A histidine on the face of a helix, with a glutamate and a lysine one turn to either side, marked this site on a STAS/SEC14 domain-containing protein from an unclassified Pseudoalteromonas. The binder was a nanobody, numbered here sequentially along its chain. All structures and binding effects below were computed, and none was measured.

Target sequence: MFKPHGEWFYKISPPCVFIEFRGCVNKEAFVDFTNKIADEITGNSIKNLHHLIINVKQFELATAESVHIAKAYFETVKSRGYKQVDYVAPNSVAQSLIESVWKDSGLKVTFHKDINSFLEINPQCEEMRAWLESAT

Starting nanobody: QVQLQESGGGLVQPGGSLRLSCAASGSISNIGVIGWYRQVPGKERELVATILSDGDTFFADSARGRFTISRGNAKNTVYLQMNNLKPEDTAVYYCWSLTVPPRLIETWGQGTQVTVSS

Structure prediction before any mutation:
């Protein structure tokens, strides 16, 4: 069995889930990450999550295995109530990977060059600026 | 809970074929990914092939072009057809599954030995 690789951080602030990935993410890290979020949602009876914001400024790569599994996971996101997905600061390789992961999800994924560009379009998230900047 | 039982392993000559079967039982409605890993003694388990609930498939480079993965009609059995087998394909083959949200839960079978030798 493989050890988790890559770093991840999250904060749940309904209706938003803020996420950051750093480095190279494998299957074990993806499973651990998603289960931590699921446990927090269940343990605190959190409802009405509609918006994913994912900072990928320090994200490098994901294993092909983790990409394939992520596709299966993200095919369920729309049915769980999410309506909006925003990625912040992807490089061109990361953007291609992300498009592949979300291809059959039924959700439109929006890419922003940086945190400032994201917040200009989503001013309701301005109070999260410090978190988004410190996670980098 | 999901239970997985492999079958179909055995001894085969180089260039031969084997078909592995994996029967899934228990709480199988939430399986989002199912497939096969293999392990050579002293090495980590490596992915061979997977199939998603929507039928999308993935193959490791070592398997692409030689192996196929499919589901049975009831979708509770998965098959790995292995053709043109080589000595380096010798390993214990494990069926593996992953449920989809709310939690991602991995399940492993007990393994079936495949030996390719003359």
């Amino acid at each position: 069995m493989f050890k988790p690789h890559g770093e991840w951080f999250y904060k749940i602030s309904p209706p938003c889930v803020f996420i950051e990935f750093r480095g190279c993410v494998n299957k074990e890290a993806f499973v651990d990450f998603t289960n931590k979020i699921a446990d927090e949602i269940t343990g605190n009876s959190i409802k009405n999550l509609h918006h994913l914001i994912i900072n990928v400024k320090q994200f490098e790569l994901a294993t092909a295995e983790s990409v394939h599994i992520a596709k299966a996971y993200f095919e369920t996101v729309k049915s769980r109530g999410y309506k909006q997905v925003d990625y912040v600061a992807p490089n061109s390789v990361a953007q291609s990977l992300i498009e592949s992961v979300w291809k059959d999800s039924g959700l439109k994924v929006t890419f922003h060059k940086d945190i400032n560009s994201f917040l200009e379009i989503n001013p309701q998230c301005e109070e999260m600026r410090a978190w988004l900047e410190s996670a980098t | 809970q999901v239970q997985l039982q492999e079958s179909g392993g055995g001894l085969v000559q180089p260039g031969g074929s084997l078909r592995l079967s994996c029967a899934a039982s228990g709480s199988i409605s939430n399986i989002g990914v199912i497939g096969w890993y293999r392990q050579v003694p002293g090495k980590e388990r490596e992915l061979v092939a997977t199939i998603l609930s929507d039928g999308d498939t993935f193959f490791a480079d070592s398997a692409r072009g030689r192996f196929t993965i499919s589901r049975g009609n009831a979708k509770n059995t998965v098959y790995l057809q292995m053709n043109n087998l080589k000595p380096e394909d010798t390993a214990v083959y494990y069926c593996w599954s992953l449920t989809v949200p709310p939690r991602l839960i991995e399940t492993w079978g007990q393994g079936t030995q495949v030996t390719v030798s003359s």

The nanobody's CDR2 lay against that histidine, His68, while its framework met the target's Glu65 and its CDR3 reached across to the helix bearing Phe30 and Asn35. Each variant was built on and compared with the reference, meaning the best design up to that point.

The first variant, V33L with W96A, was predicted to bind more weakly. In CDR1, Leu33 reached the target's Ile69, but Ala96 in CDR3 gave up the tryptophan's packing on that same residue. The longer leucine may have been poor compensation for a lost ring, though the changes were not tried separately.

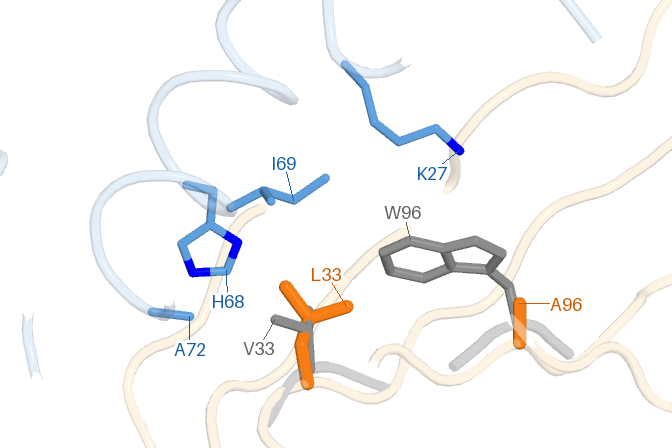
V33L and W96A near the target's Lys27, His68, Ile69 and Ala72, with old side chains gray, new ones orange and target residues blue. The close-ups each come from a single predicted structure, whose polar contacts are dashed; a bond that most other predictions lack is treated as absent in the text.

D54G left predicted binding about the same. The CDR2 aspartate had sat near the target's similarly charged Glu75 and Asp104, whereas glycine made no lasting contact. Any repulsion there appeared to cost little.

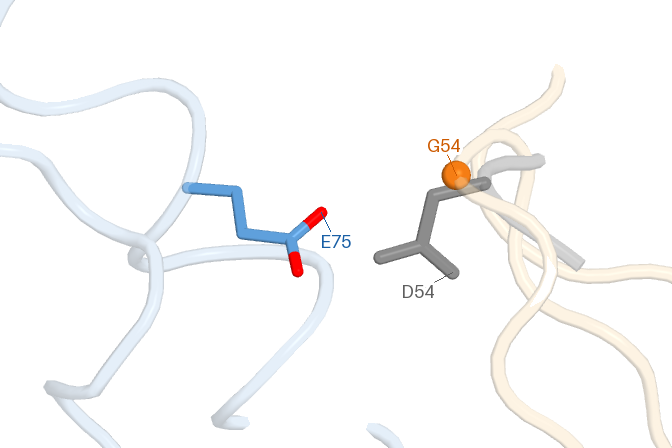
D54G beside the target's Glu75.

With L52K and P101D together, the nanobody was expected to be a weaker binder. Lys52 formed a salt bridge to the target's Glu75, and Asp101 formed one to its Arg80. In exchange, position 52 stopped packing on the target's His68 and Lys71, and position 101 left Tyr73 and Thr76. Exposed ion pairs compete with water and may not have repaid the lost packing.

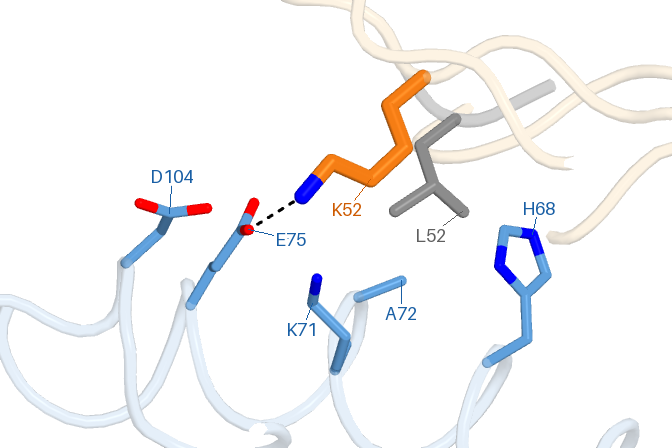
L52K with the target's His68, Lys71, Ala72, Glu75 and Asp104.

L52F was predicted to bind more weakly. The leucine had rested on the target's His68 and Lys71, but with phenylalanine the complex could not be modelled reliably. A rigid ring may have fitted poorly there.

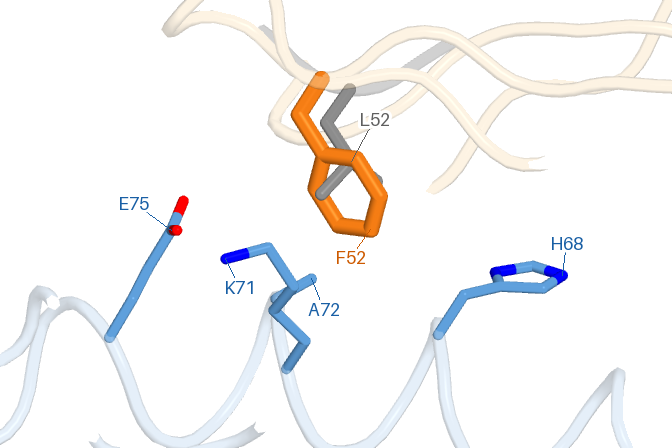
L52F near the target's His68, Lys71, Ala72 and Glu75.

F58L was predicted to bind far more tightly and became the reference. Leucine kept this CDR2 position's contacts with the target's Ala64 and His68 and added Glu65. The binder's Asp56 also gained a backbone hydrogen bond with His68, and its Val33 settled on the target's Ile69. The smaller, branched side chain probably let the loop sit more snugly against the helix.

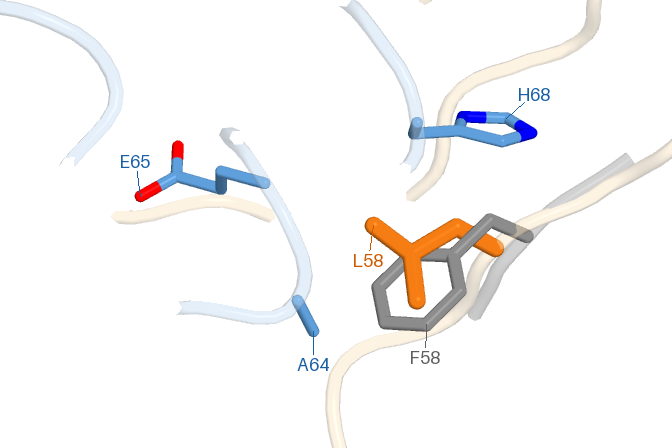
F58L against the target's Ala64, Glu65 and His68.

L52S was expected to be a weaker binder than this new reference. Serine only grazed the target's His68 and no longer packed on Lys71, suggesting that leucine's nonpolar bulk was useful in this setting.

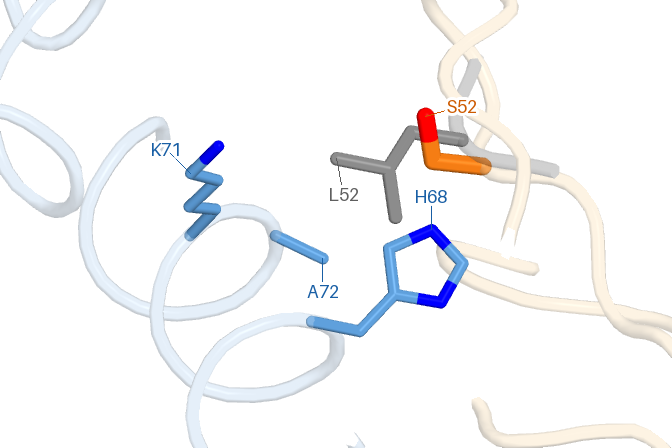
L52S near the target's His68, Lys71 and Ala72.

Combining T50Y and L104V gave a variant predicted to bind far more weakly. The binder's Thr50 had hydrogen-bonded to the target's His68. Its Leu104 had nestled among the target's Phe30, Val31, Thr34 and Tyr73, with a backbone hydrogen bond to Asn35. No dependable arrangement emerged for the variant, so crowding by tyrosine and underfilling by valine both remained possible causes.

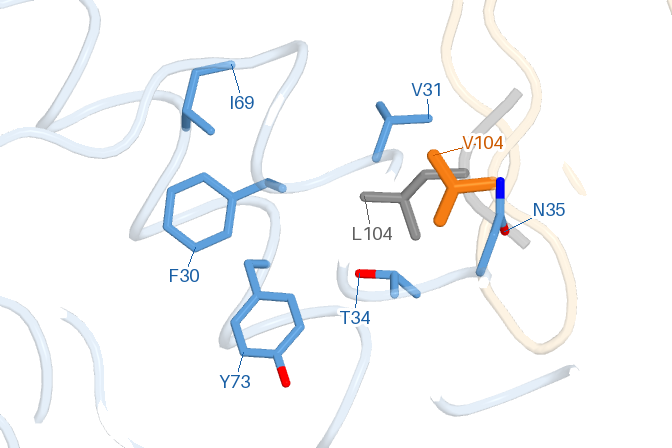
L104V among the target's Phe30, Val31, Thr34, Asn35, Ile69 and Tyr73.

For D54Y, predicted binding was essentially unchanged. Tyrosine removed the negative charge and lay against the target's Glu75 and Asp104, but an aromatic ring evidently gained little from these acidic neighbours.

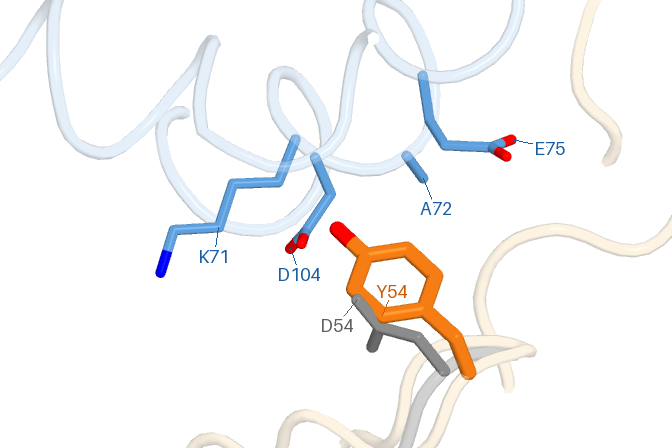
D54Y with the target's Lys71, Ala72, Glu75 and Asp104.

G32L with D54S was also expected to bind about as well as the reference. Leu32 packed on the target's Ala72 and Tyr73, where glycine had hardly reached the surface, and Ser54 made no stable contact. Meanwhile the binder's Val100 lost Ala72 and its Leu52 shifted from Lys71 to Ala72, so packing seemed mostly to have been redistributed.

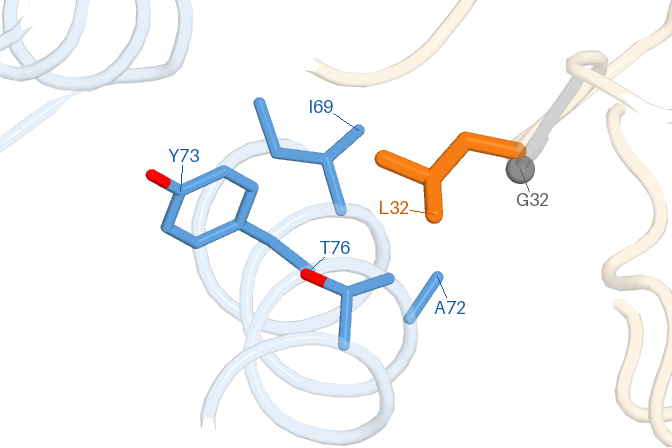
G32L near the target's Ile69, Ala72, Tyr73 and Thr76.

The pair V33I and V100L made no clear difference to predicted binding. Position 33 traded the target's Ile69 for His68, and Leu100 covered Ala72 and Thr76 just as valine had. Slightly larger hydrophobic side chains were accommodated without evident benefit.

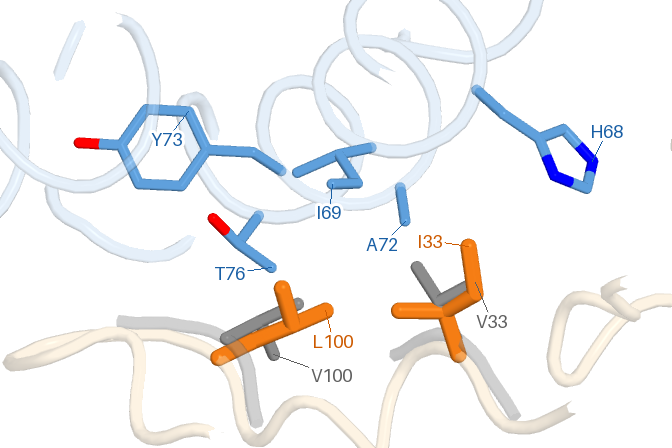
V33I and V100L along the target's His68, Ile69, Ala72, Tyr73 and Thr76.

R103G was expected to make a weaker binder. The CDR3 arginine had packed on the target's Asn35 and formed a salt bridge with Asp39, while glycine merely brushed that helix. The binder's Pro101 also lost the target's Tyr73. Removing the charge pair, and perhaps loosening the loop, could explain the result.

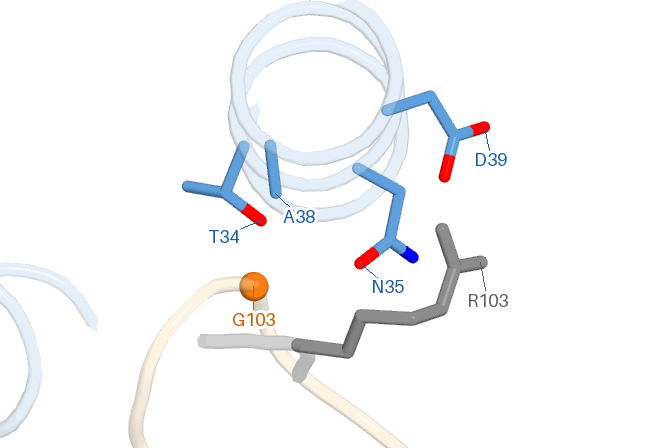
R103G beside the target's Thr34, Asn35, Ala38 and Asp39.

The G32Q variant was predicted to bind more weakly. Glutamine made only glancing contact with the target's Ala72 and Glu75, while the binder's Val33, Leu47 and Val100 lost their packing on Ile69, Glu65 and Thr76, respectively. The polar side chain apparently disturbed the fit without finding a partner.

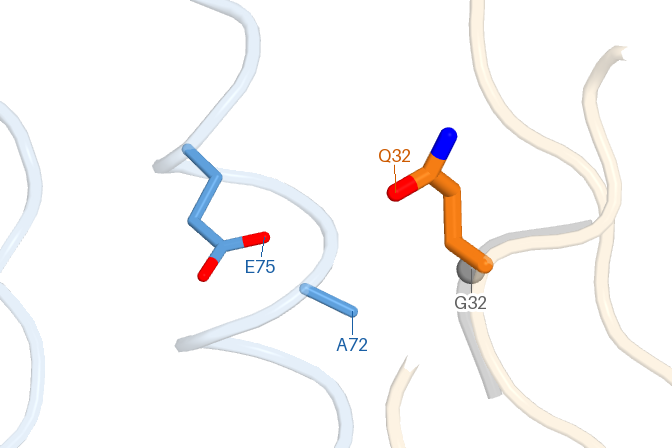
G32Q near the target's Ala72 and Glu75.

T57S with L58M was expected to be a weaker binder. Position 57 stayed at the fringe of the target's His68, and methionine met Ala64, Glu65 and His68 as leucine had. The contacts did not account for the loss, although methionine's greater flexibility might have contributed.

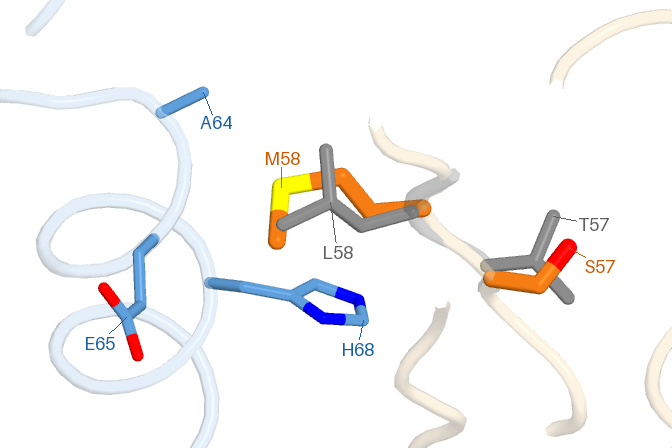
T57S and L58M with the target's Ala64, Glu65 and His68.

Predicted binding held roughly level with V100L and P101T. Leu100 kept the target's Ala72 but not Thr76, and Thr101 lost the proline's contacts with Tyr73, Thr76 and Arg80. That packing at the tip of CDR3 seemed dispensable, at least in this combination.

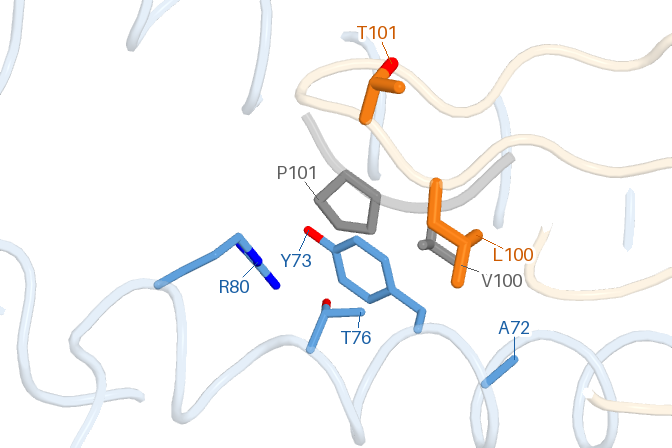
V100L and P101T near the target's Ala72, Tyr73, Thr76 and Arg80.

V33T with V100L was predicted to bind more tightly, and both changes were carried into the reference. Thr33 still met the target's Ile69, and Leu100 still met Ala72 and Thr76. Elsewhere, the binder's Trp96 gained the target's Lys27 and its Leu98 gained Val31, while its Leu52 left Lys71. CDR3 may have seated better as a whole. V100L had brought no gain in its earlier pairings, which hinted at a role for threonine, but neither change was tested alone.

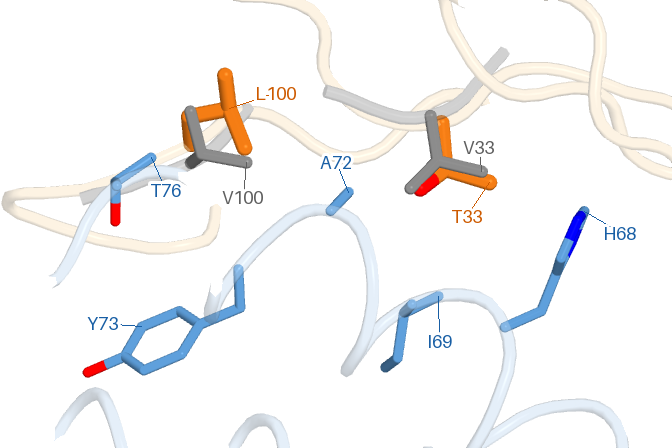
V33T and V100L along the target's His68, Ile69, Ala72, Tyr73 and Thr76.

L52S with D54S was expected to bind about as tightly as the updated reference. The serines only skimmed the target's His68 and Glu75, respectively. L52S alone had been unfavourable earlier, but Leu52 had since lost its contact with the target's Lys71 and perhaps had less to give up. The accompanying D54S could also have mattered.

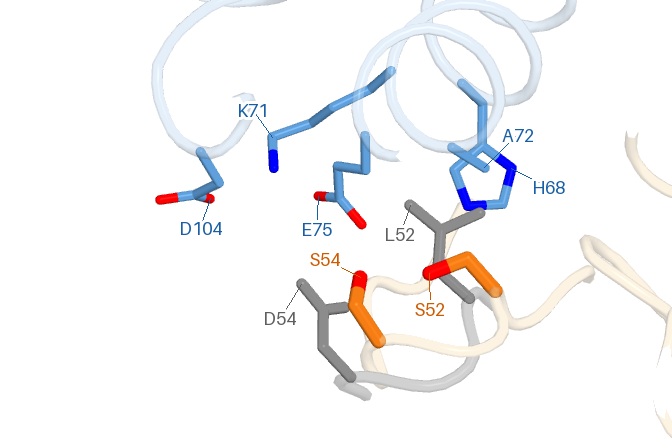
L52S and D54S near the target's His68, Lys71, Ala72, Glu75 and Asp104.

T57F with L104F was expected to be a far weaker binder. Phe57 remained marginal to the target's His68, and Phe104 kept all of the leucine's contacts. However, the binder's Asp56 lost its hydrogen bond with His68, and its Thr33 and Trp96 came away from the target's Ile69 and Lys27. Either ring might have nudged the nanobody out of position.

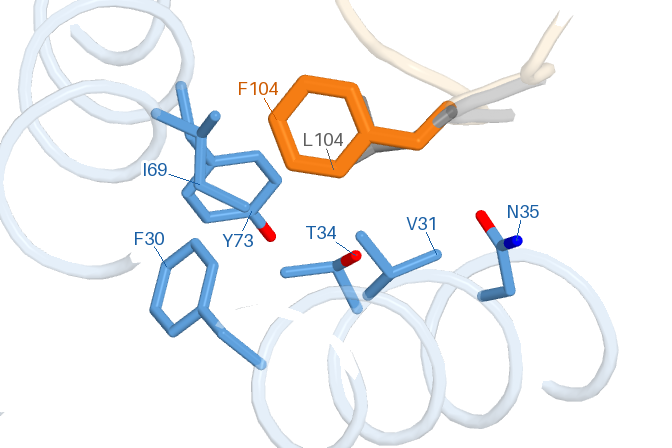
L104F among the target's Phe30, Val31, Thr34, Asn35, Ile69 and Tyr73.

The best design overall carried V33T, F58L and V100L. It was predicted to bind far more tightly than the starting nanobody, with a confidently modelled interface.

Final nanobody: QVQLQESGGGLVQPGGSLRLSCAASGSISNIGTIGWYRQVPGKERELVATILSDGDTLFADSARGRFTISRGNAKNTVYLQMNNLKPEDTAVYYCWSLTLPPRLIETWGQGTQVTVSS

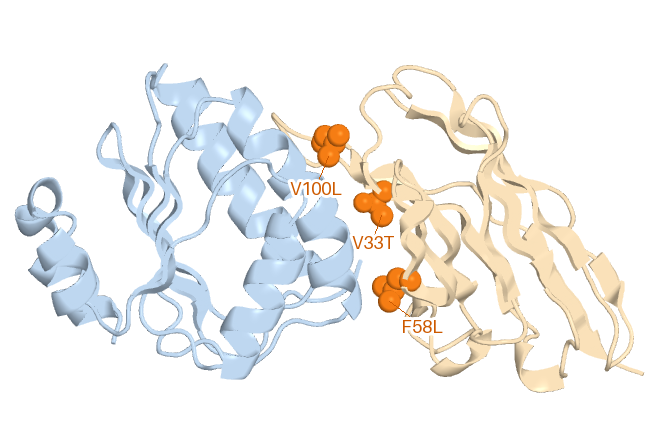
The final complex, with the target pale blue, the binder pale orange and side chains that differ from the start as orange spheres.

The predictions favored a close fit around the target's Ala64, Glu65 and His68. The clearest preference was for leucine over phenylalanine at binder position 58, alongside hydrogen bonds from Thr50 and Asp56 to the target's His68 and from Tyr37 to its Glu65. Leucine suited binder position 52, though serine was tolerated in one setting, and Thr33 with Leu100 was the favored pairing along the target's Ile69, Ala72 and Thr76. In CDR3, the predictions favored keeping Arg103 opposite the target's Asp39 and Leu104 in the largely nonpolar patch around its Phe30 and Tyr73, although binder position 104 was only ever changed in pairs. Position 54 accepted small, acidic or aromatic side chains alike. The choices to avoid, as modelled, were phenylalanine at 52, glutamine at 32, glycine at 103, and the combinations that put a new ring at 50 or 57 while resizing 104 or that traded packing for new salt bridges.